User: The target is the proteic killer suppression protein from Pseudomonadota: MIVSFRHKGLEILYRTGSARGVQAAHASKLNRILAALDAAATATELNQPGYKLHPLKGGLRGHWSVWVSGNWRVTFRFVGADVELVDYQHYH
The starting antibody Fv, numbered sequentially along each chain: VH: QVQLVQSGAEVKKPGASVKVSCKASGYTFELLHIHWVRQAPGQRLEWMGWINTLFGVTKYSQKFQGRVTITRDTSASTAYMELSSLRSEDTAVYYCAGTGFNRKLGRSFGYWGQGTLVTVSS VL: DIQMTQSPSTLSASVGDRVTITCRASQSISNRLAWYQQKPGKAPKLLIYDASSLQSGVPSRFSGSGSGTEFTLTISSLQPDDFATYYCQQVRSSPHTFGQGTKVEIK

Here is the predicted structure of the unmutated complex.
Amino acid sequence: MIVSFRHKGLEILYRTGSARGVQAAHASKLNRILAALDAAATATELNQPGYKLHPLKGGLRGHWSVWVSGNWRVTFRFVGADVELVDYQHYH
Amino acid sequence: QVQLVQSGAEVKKPGASVKVSCKASGYTFELLHIHWVRQAPGQRLEWMGWINTLFGVTKYSQKFQGRVTITRDTSASTAYMELSSLRSEDTAVYYCAGTGFNRKLGRSFGYWGQGTLVTVSS
Amino acid sequence: DIQMTQSPSTLSASVGDRVTITCRASQSISNRLAWYQQKPGKAPKLLIYDASSLQSGVPSRFSGSGSGTEFTLTISSLQPDDFATYYCQQVRSSPHTFGQGTKVEIK
Repeated sequence: MIVSFRHKGLEILYRTGSARGVQAAHASKLNRILAALDAAATATELNQPGYKLHPLKGGLRGHWSVWVSGNWRVTFRFVGADVELVDYQHYH
Repeated sequence: QVQLVQSGAEVKKPGASVKVSCKASGYTFELLHIHWVRQAPGQRLEWMGWINTLFGVTKYSQKFQGRVTITRDTSASTAYMELSSLRSEDTAVYYCAGTGFNRKLGRSFGYWGQGTLVTVSS
Repeated sequence: DIQMTQSPSTLSASVGDRVTITCRASQSISNRLAWYQQKPGKAPKLLIYDASSLQSGVPSRFSGSGSGTEFTLTISSLQPDDFATYYCQQVRSSPHTFGQGTKVEIK
């Protein structure tokens, strides 16, 4: 279950359904990612076609990434069955 | 308006299987995760399992592991629950229930089907 | 599995009474608790989610409180439509267990 966010616009989408703080073209995929994270017990449940699940390194060690579109990702960390620090960011 | 409509009542013999359908409308099916709950006469509600409708990933209550199979057909906006090796104690009303994702409902079951009575008798 | 225990199992009350139903979890579930109302022959209806949040369309005489292991559903002034069975459910972790129910009957 999702318990915290780093990205305010993504949190607003999660809490209210308002896409005002995210790219409109991403809103459908972001809603699907959020629904999956909220229901998941482990990160490996997001290992699905088109999601490109992979673990992160360095400063985000212990975090996971899933693909949104282009260079955009959602990142997160599991602590038990809870999901923390959900973020929505552009990669280079 | 989100609606969950279940298939009709069934009478089965011990050892048979039953498959109950749950058709969803009025919401994006892939965002409406489906749970199955049963209630034997005079008993509490008992959670059986659920399906992530987006990925088809399931989780079952340990009590039903090995006898229950939950599936979905995204193109038909329908979830299914199949219970095998039926016994008389499986006589119950079987409900499907939906959780809209987002903090507005938490993980609570905001949407319920009308229930399907399954009677298991010799 | 997280055990959910409701009290009382049956409660007799009159219209206008303040009704309190309690639910105890065998381990902490944070605020991950729902309350449902069920009438004979009907599916359960969601009243309260996240322990204290009122579902849309539910009368304001219903309220929920608590966190951790102890939770309360309160009906501030019982109405004829409120005679039913009430269930708590934890949604912290699978299996998402229900309490045994509390039947609220006319006195």

Advisor: All structures and binding outcomes here are computed rather than measured.

User: Can you tell me whether heavy-chain F55I + F101L improves or worsens binding?

Advisor: It is predicted to worsen it greatly. In the parent, the best design so far, heavy-chain Phe55 lies against target Ala36, Gln48 and Tyr51, and Phe101 against target Tyr14, Asn31, Leu34 and Ala35. The candidate has no reliable placement, so neither replacement can be singled out.

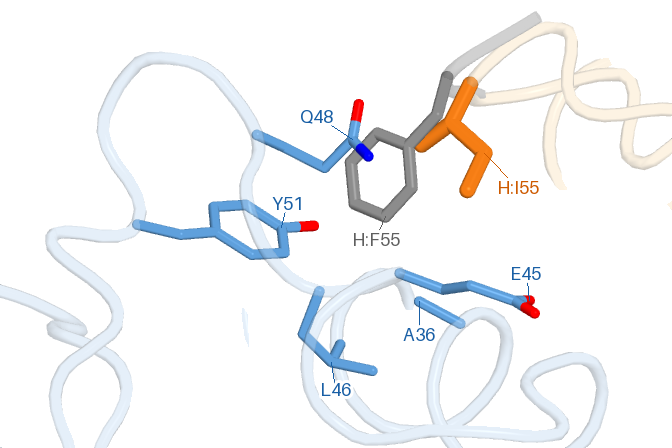
Heavy-chain F55I near target Ala36, Gln48 and Tyr51, with the old side chain gray, the new orange and the target blue. These views use one predicted model apiece and draw its polar contacts as dashes; a bond that most other predictions lack is treated as absent in the text.

User: Does heavy-chain E30S + F55S + V57L + F101Y improve complementarity?

Advisor: No, predicted binding is far worse, again without a dependable pose. Heavy-chain Glu30 and Val57 only graze the target in the parent, so changing both phenylalanines is the likelier cause.

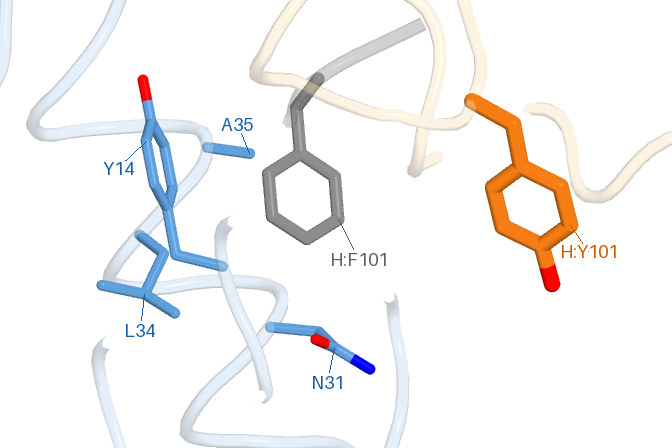
Heavy-chain F101Y, overlaid on the parent's pose, near target Tyr14, Asn31, Leu34 and Ala35.

User: Is heavy-chain N52L + F101I + R107K + light-chain R32Y something I'd regret ordering?

Advisor: No, predicted binding improves, and this becomes the parent. Heavy-chain Leu52 covers target Ala36 and Ala39, a greasy patch the asparagine hardly reached. Ile101 trades target Asn31 for Asp38, and Lys107 forms a salt bridge with Asp38 where arginine bonded to its backbone. Light-chain Tyr32 keeps the contact with target Met1. Any of these could contribute.

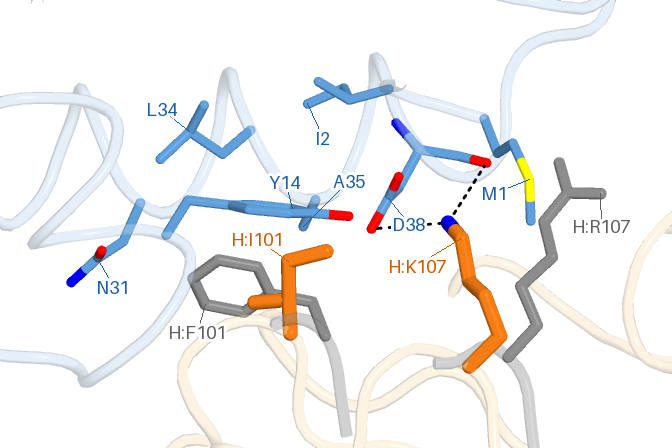
Heavy-chain F101I + R107K near target Met1, Tyr14, Ala35 and Asp38.

User: Could heavy-chain V57R + N102Q cost the binder some grip?

Advisor: Yes, the modelled grip loosens. Heavy-chain Arg57 gains a salt bridge to target Glu45, and Gln102 keeps the hydrogen bond to target Asn31 while reaching Gly17. But heavy-chain Leu52 loses target Ala36. The new contacts look favorable and don't explain the decline.

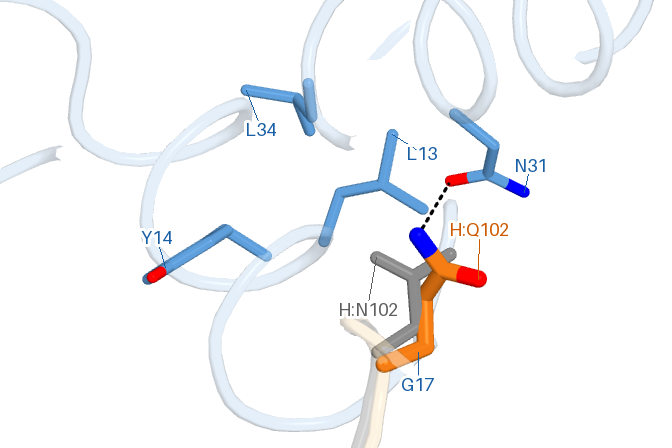
Heavy-chain N102Q near target Leu13, Tyr14, Gly17 and Asn31.

User: Does heavy-chain I101P + R103L help or hurt binding?

Advisor: It helps greatly in the prediction, and both replacements carry forward. Heavy-chain Pro101 keeps only target Tyr14 and Ala35, and Leu103, like the arginine, merely brushes target Arg15. The gains lie elsewhere: heavy-chain Asn102 bonds to the target's Leu13 backbone, Glu30 pairs with target Arg32, and Leu52 reaches target Ala35. Proline may brace the CDR-H3 loop, while losing the arginine may ease repulsion from Arg15.

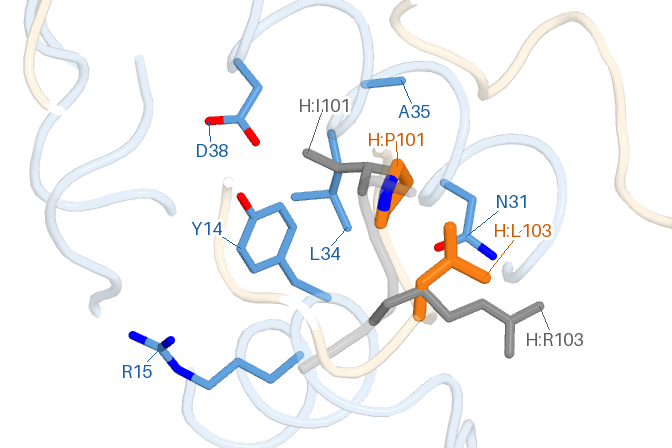
Heavy-chain I101P + R103L near target Tyr14, Arg15 and Ala35.

User: Does heavy-chain L31N + W50Y + K107E + light-chain R92D make a better fit?

Advisor: No, computed binding is far worse, and the pose shifts. Heavy-chain Asn31 swaps packing for a hydrogen bond to target Arg32, and Tyr50 stays on target Ala39. Heavy-chain Glu107 and light-chain Asp92 lose their steady contacts, including the parent's salt bridges to target Asp38 and Asp82. Putting acids opposite acids probably does much of the damage.

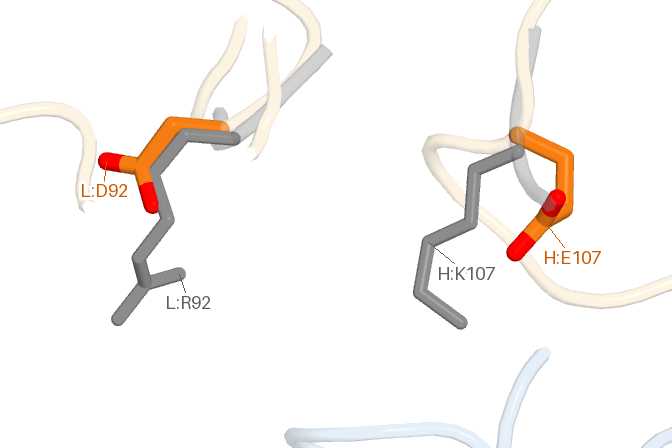
Heavy-chain K107E + light-chain R92D, with the parent overlaid on the new pose and no target residue close enough to draw.

User: Would I regret ordering heavy-chain T53P + V57L?

Advisor: No, binding is expected to improve, making this the new parent. The longer heavy-chain Leu57 rests against target Glu45, which valine only skimmed, and Leu31 gains target Ala35. Heavy-chain position 53 has no lasting target contact either way, so any benefit from proline presumably comes through the shape of CDR-H2.

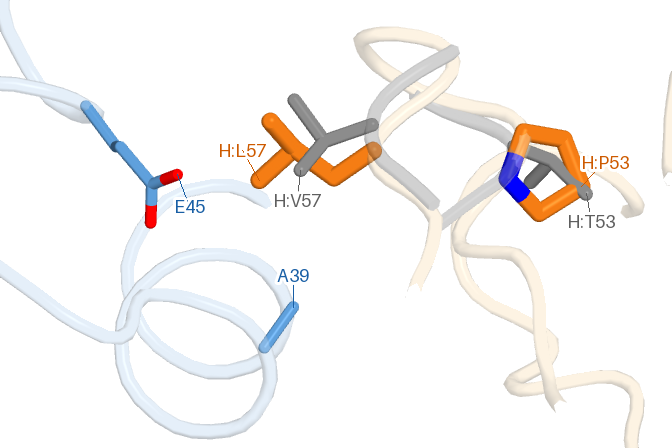
Heavy-chain T53P + V57L near target Ala39 and Glu45.

User: Could heavy-chain F55P + P101L weaken the hold?

Advisor: Yes, the predicted hold is much weaker. Heavy-chain Pro55 keeps target Gln48 but loses Ala36 and Tyr51. Leu101 touches more than proline did, adding target Asn31 and Leu34, yet neighboring Asn102 loses its backbone bond to target Tyr14. Both the missing aromatic ring and an altered loop could matter.

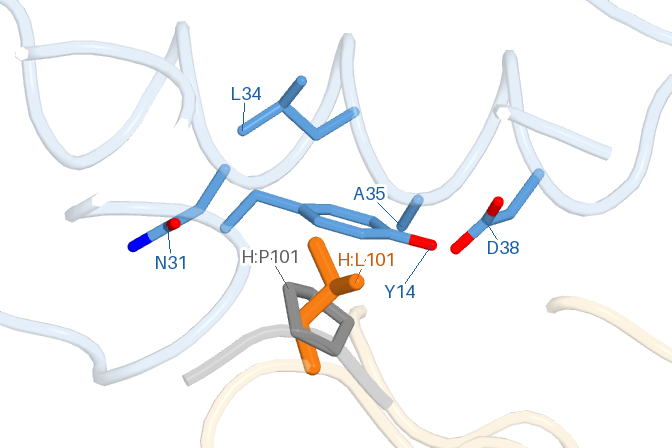
Heavy-chain P101L near target Tyr14, Asn31, Leu34 and Ala35.

User: Is binding better or worse with heavy-chain L57D + L103G + K107E + light-chain R92N?

Advisor: Far worse in the prediction, with no trustworthy pose. Judging from the parent, heavy-chain Asp57 and Glu107 would face target Glu45 and Asp38, inviting repulsion. Light-chain Asn92 lacks the charge to pair with target Asp82, and heavy-chain Gly103 may slacken the loop.

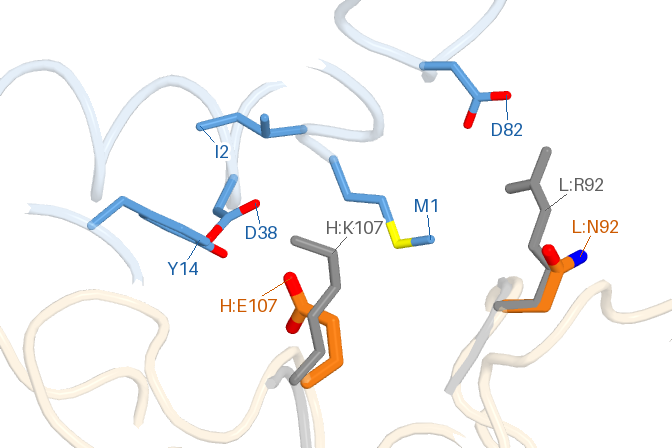
Heavy-chain K107E + light-chain R92N, overlaid on the parent's pose, near target Met1, Asp38 and Asp82.

User: Does heavy-chain H33Q + K104G improve complementarity?

Advisor: No, predicted binding is about unchanged, so the parent stays. Heavy-chain Gln33 gives up histidine's bond to the target's Ala35 backbone and only grazes Asp38 and Ala39. Gly104 loses target Thr16 but keeps the backbone-to-backbone bond with Arg15. Both original side chains appear replaceable here.

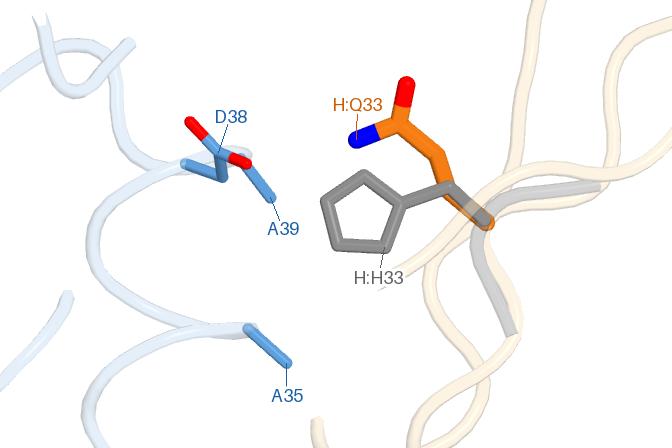
Heavy-chain H33Q near target Ala35, Asp38 and Ala39.

User: Would heavy-chain N102V + light-chain V91Y be an order I'd regret?

Advisor: Probably; predicted binding falls sharply. Heavy-chain Asn102 hydrogen-bonds to target Asn31 and the backbones of Leu13 and Tyr14, whereas valine just brushes Asn31. Heavy-chain Lys104 and Lys107 also lose bonds to the target backbone. Light-chain position 91 scarcely meets target Met1 either way, which points to the missing asparagine without isolating it.

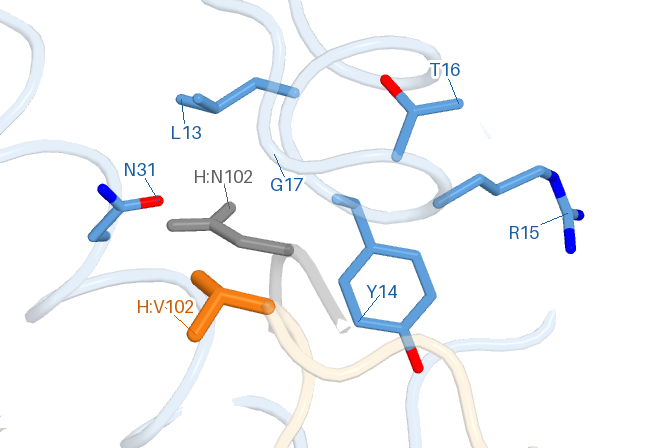
Heavy-chain N102V near target Leu13, Tyr14, Gly17 and Asn31.

User: Could heavy-chain H33Q + L103Y + K104P + K107R cost some grip?

Advisor: Yes, the computed grip loosens. Heavy-chain Tyr103 gains target Thr16 and Gly17, but Gln33 loses most of histidine's contacts. Pro104, which has no backbone NH, loses the bond to target Arg15, and Arg107 drops target Tyr14 and Asp38. Heavy-chain Asn102 also loses its bonds to the target backbone, suggesting a poorly seated loop.

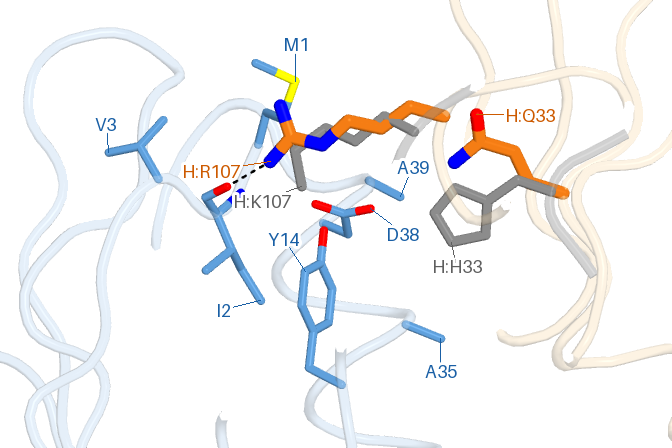
Heavy-chain H33Q + K107R near target Met1, Tyr14, Ala35, Asp38 and Ala39.

User: Does heavy-chain K104G + S108A improve or worsen binding?

Advisor: Neither; it looks neutral in the prediction, and the parent stays. Heavy-chain Gly104 again loses target Thr16 while keeping the backbone bond to Arg15, so the backbone seems to be what counts. Heavy-chain position 108 makes no steady contact before or after, and His33 slips off target Ala39 without evident cost.

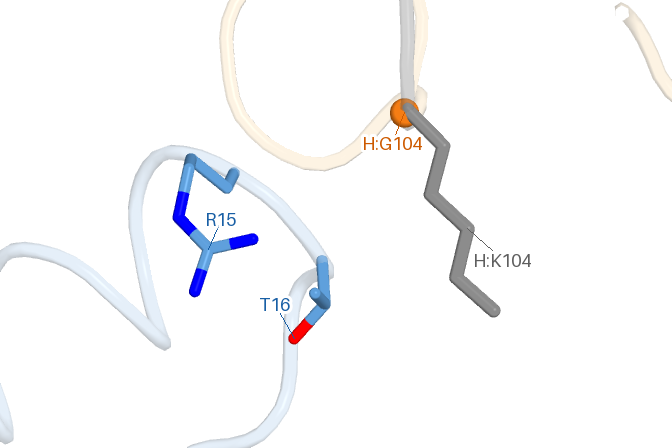
Heavy-chain K104G near target Arg15 and Thr16.

User: Does heavy-chain P101R + L103G give a closer fit?

Advisor: No, modelled binding worsens. Heavy-chain Arg101 only skims target Tyr14 and Gly17 where proline sat against Tyr14 and Ala35, and Gly103 stays peripheral. Heavy-chain Asn102, between them, loses its bonds to the target's Leu13 and Tyr14 backbone, as might happen in a floppier loop.

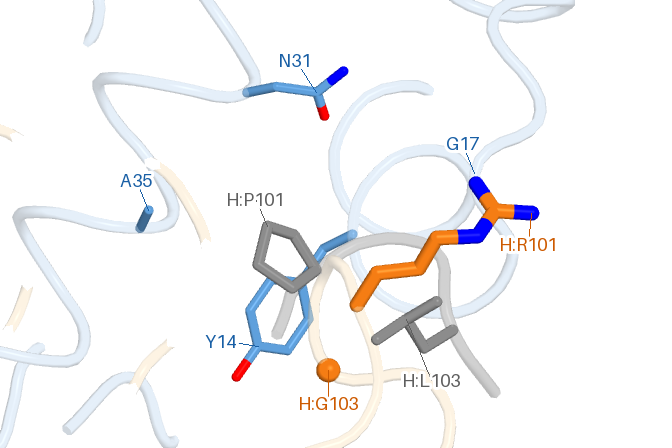
Heavy-chain P101R + L103G near target Tyr14, Gly17 and Ala35.

User: Would I regret heavy-chain L31Y + L54F + L103V + light-chain V91Y?

Advisor: Probably; binding is predicted to be far worse. Heavy-chain Tyr31 bonds to target Ser28 but loses Ala35, and Phe54 adds target Tyr51. Heavy-chain Val103 and light-chain Tyr91 make little or no contact. Meanwhile heavy-chain Pro101 loses target Tyr14, and Asn102 its bonds to target Leu13 and Asn31. The added bulk may displace CDR-H3, though no one replacement can be blamed.

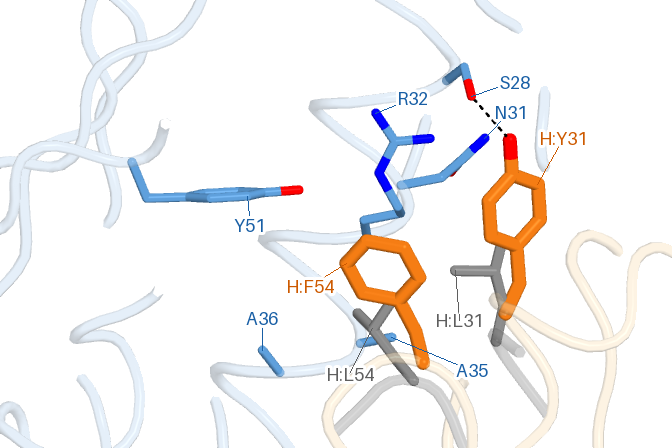
Heavy-chain L31Y + L54F near target Ser28, Asn31, Arg32 and Tyr51.

User: Could heavy-chain K104E + K107R loosen the grip?

Advisor: Yes, it loosens in the prediction. Heavy-chain Glu104 still meets target Thr16 but loses the backbone bond to Arg15. Arg107 keeps the salt bridge to target Asp38 but not the hydrogen bond to Tyr14, and light-chain Arg92 leaves target Met1. Positive charge at heavy-chain 107 may not be the whole requirement.

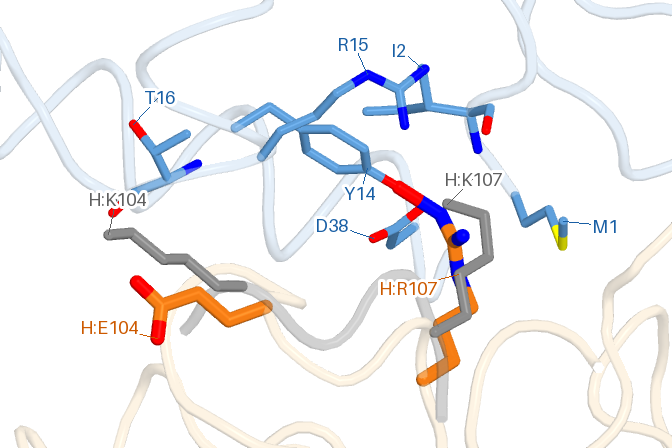
Heavy-chain K104E + K107R near target Tyr14, Arg15, Thr16 and Asp38.

User: Which design comes out best, and what does this target want?

Advisor: The best carries heavy-chain N52L + T53P + V57L + F101P + R103L + R107K + light-chain R32Y. It has a confidently modelled interface and is predicted to bind far better than the start: VH: QVQLVQSGAEVKKPGASVKVSCKASGYTFELLHIHWVRQAPGQRLEWMGWILPLFGLTKYSQKFQGRVTITRDTSASTAYMELSSLRSEDTAVYYCAGTGPNLKLGKSFGYWGQGTLVTVSS VL: DIQMTQSPSTLSASVGDRVTITCRASQSISNYLAWYQQKPGKAPKLLIYDASSLQSGVPSRFSGSGSGTEFTLTISSLQPDDFATYYCQQVRSSPHTFGQGTKVEIK

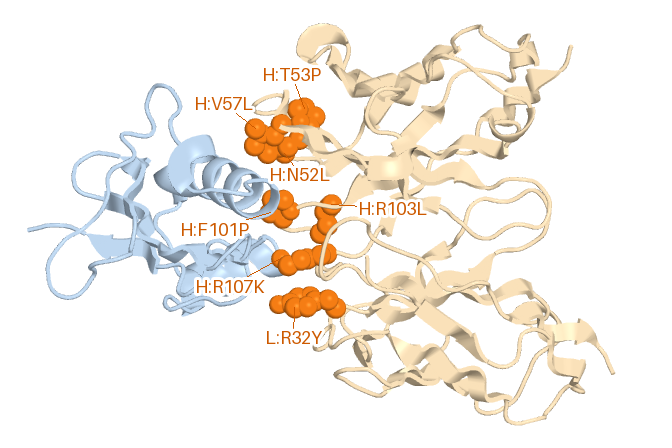
The final complex, with the target pale blue, the binder pale orange and side chains changed from the start as orange spheres.

The predictions favor a well-seated heavy-chain CDR-H3: Pro101 against target Tyr14 and Ala35, Asn102 hydrogen-bonding to target Leu13, Tyr14 and Asn31, and the backbone at 104 bonding to target Arg15.

They favor opposite charges across the interface, with heavy-chain Lys107 at target Asp38, light-chain Arg92 at target Asp82, and heavy-chain Glu30 at target Arg32. They also favor hydrophobic cover: heavy-chain Leu31, Trp50 and Leu52 over target Ala35 and Ala39, Leu57 against target Glu45, and aromatic Phe55 against target Ala36, Gln48 and Tyr51. Heavy-chain 33, 104 and 108 tolerate some change.

Since the replacements come in groups, individual effects are inferred. Still, the predictions argue against acids facing target Asp38, Glu45 or Asp82, against replacing heavy-chain Phe55, Pro101 or Asn102, and against extra contacts that cost CDR-H3 its hydrogen bonds.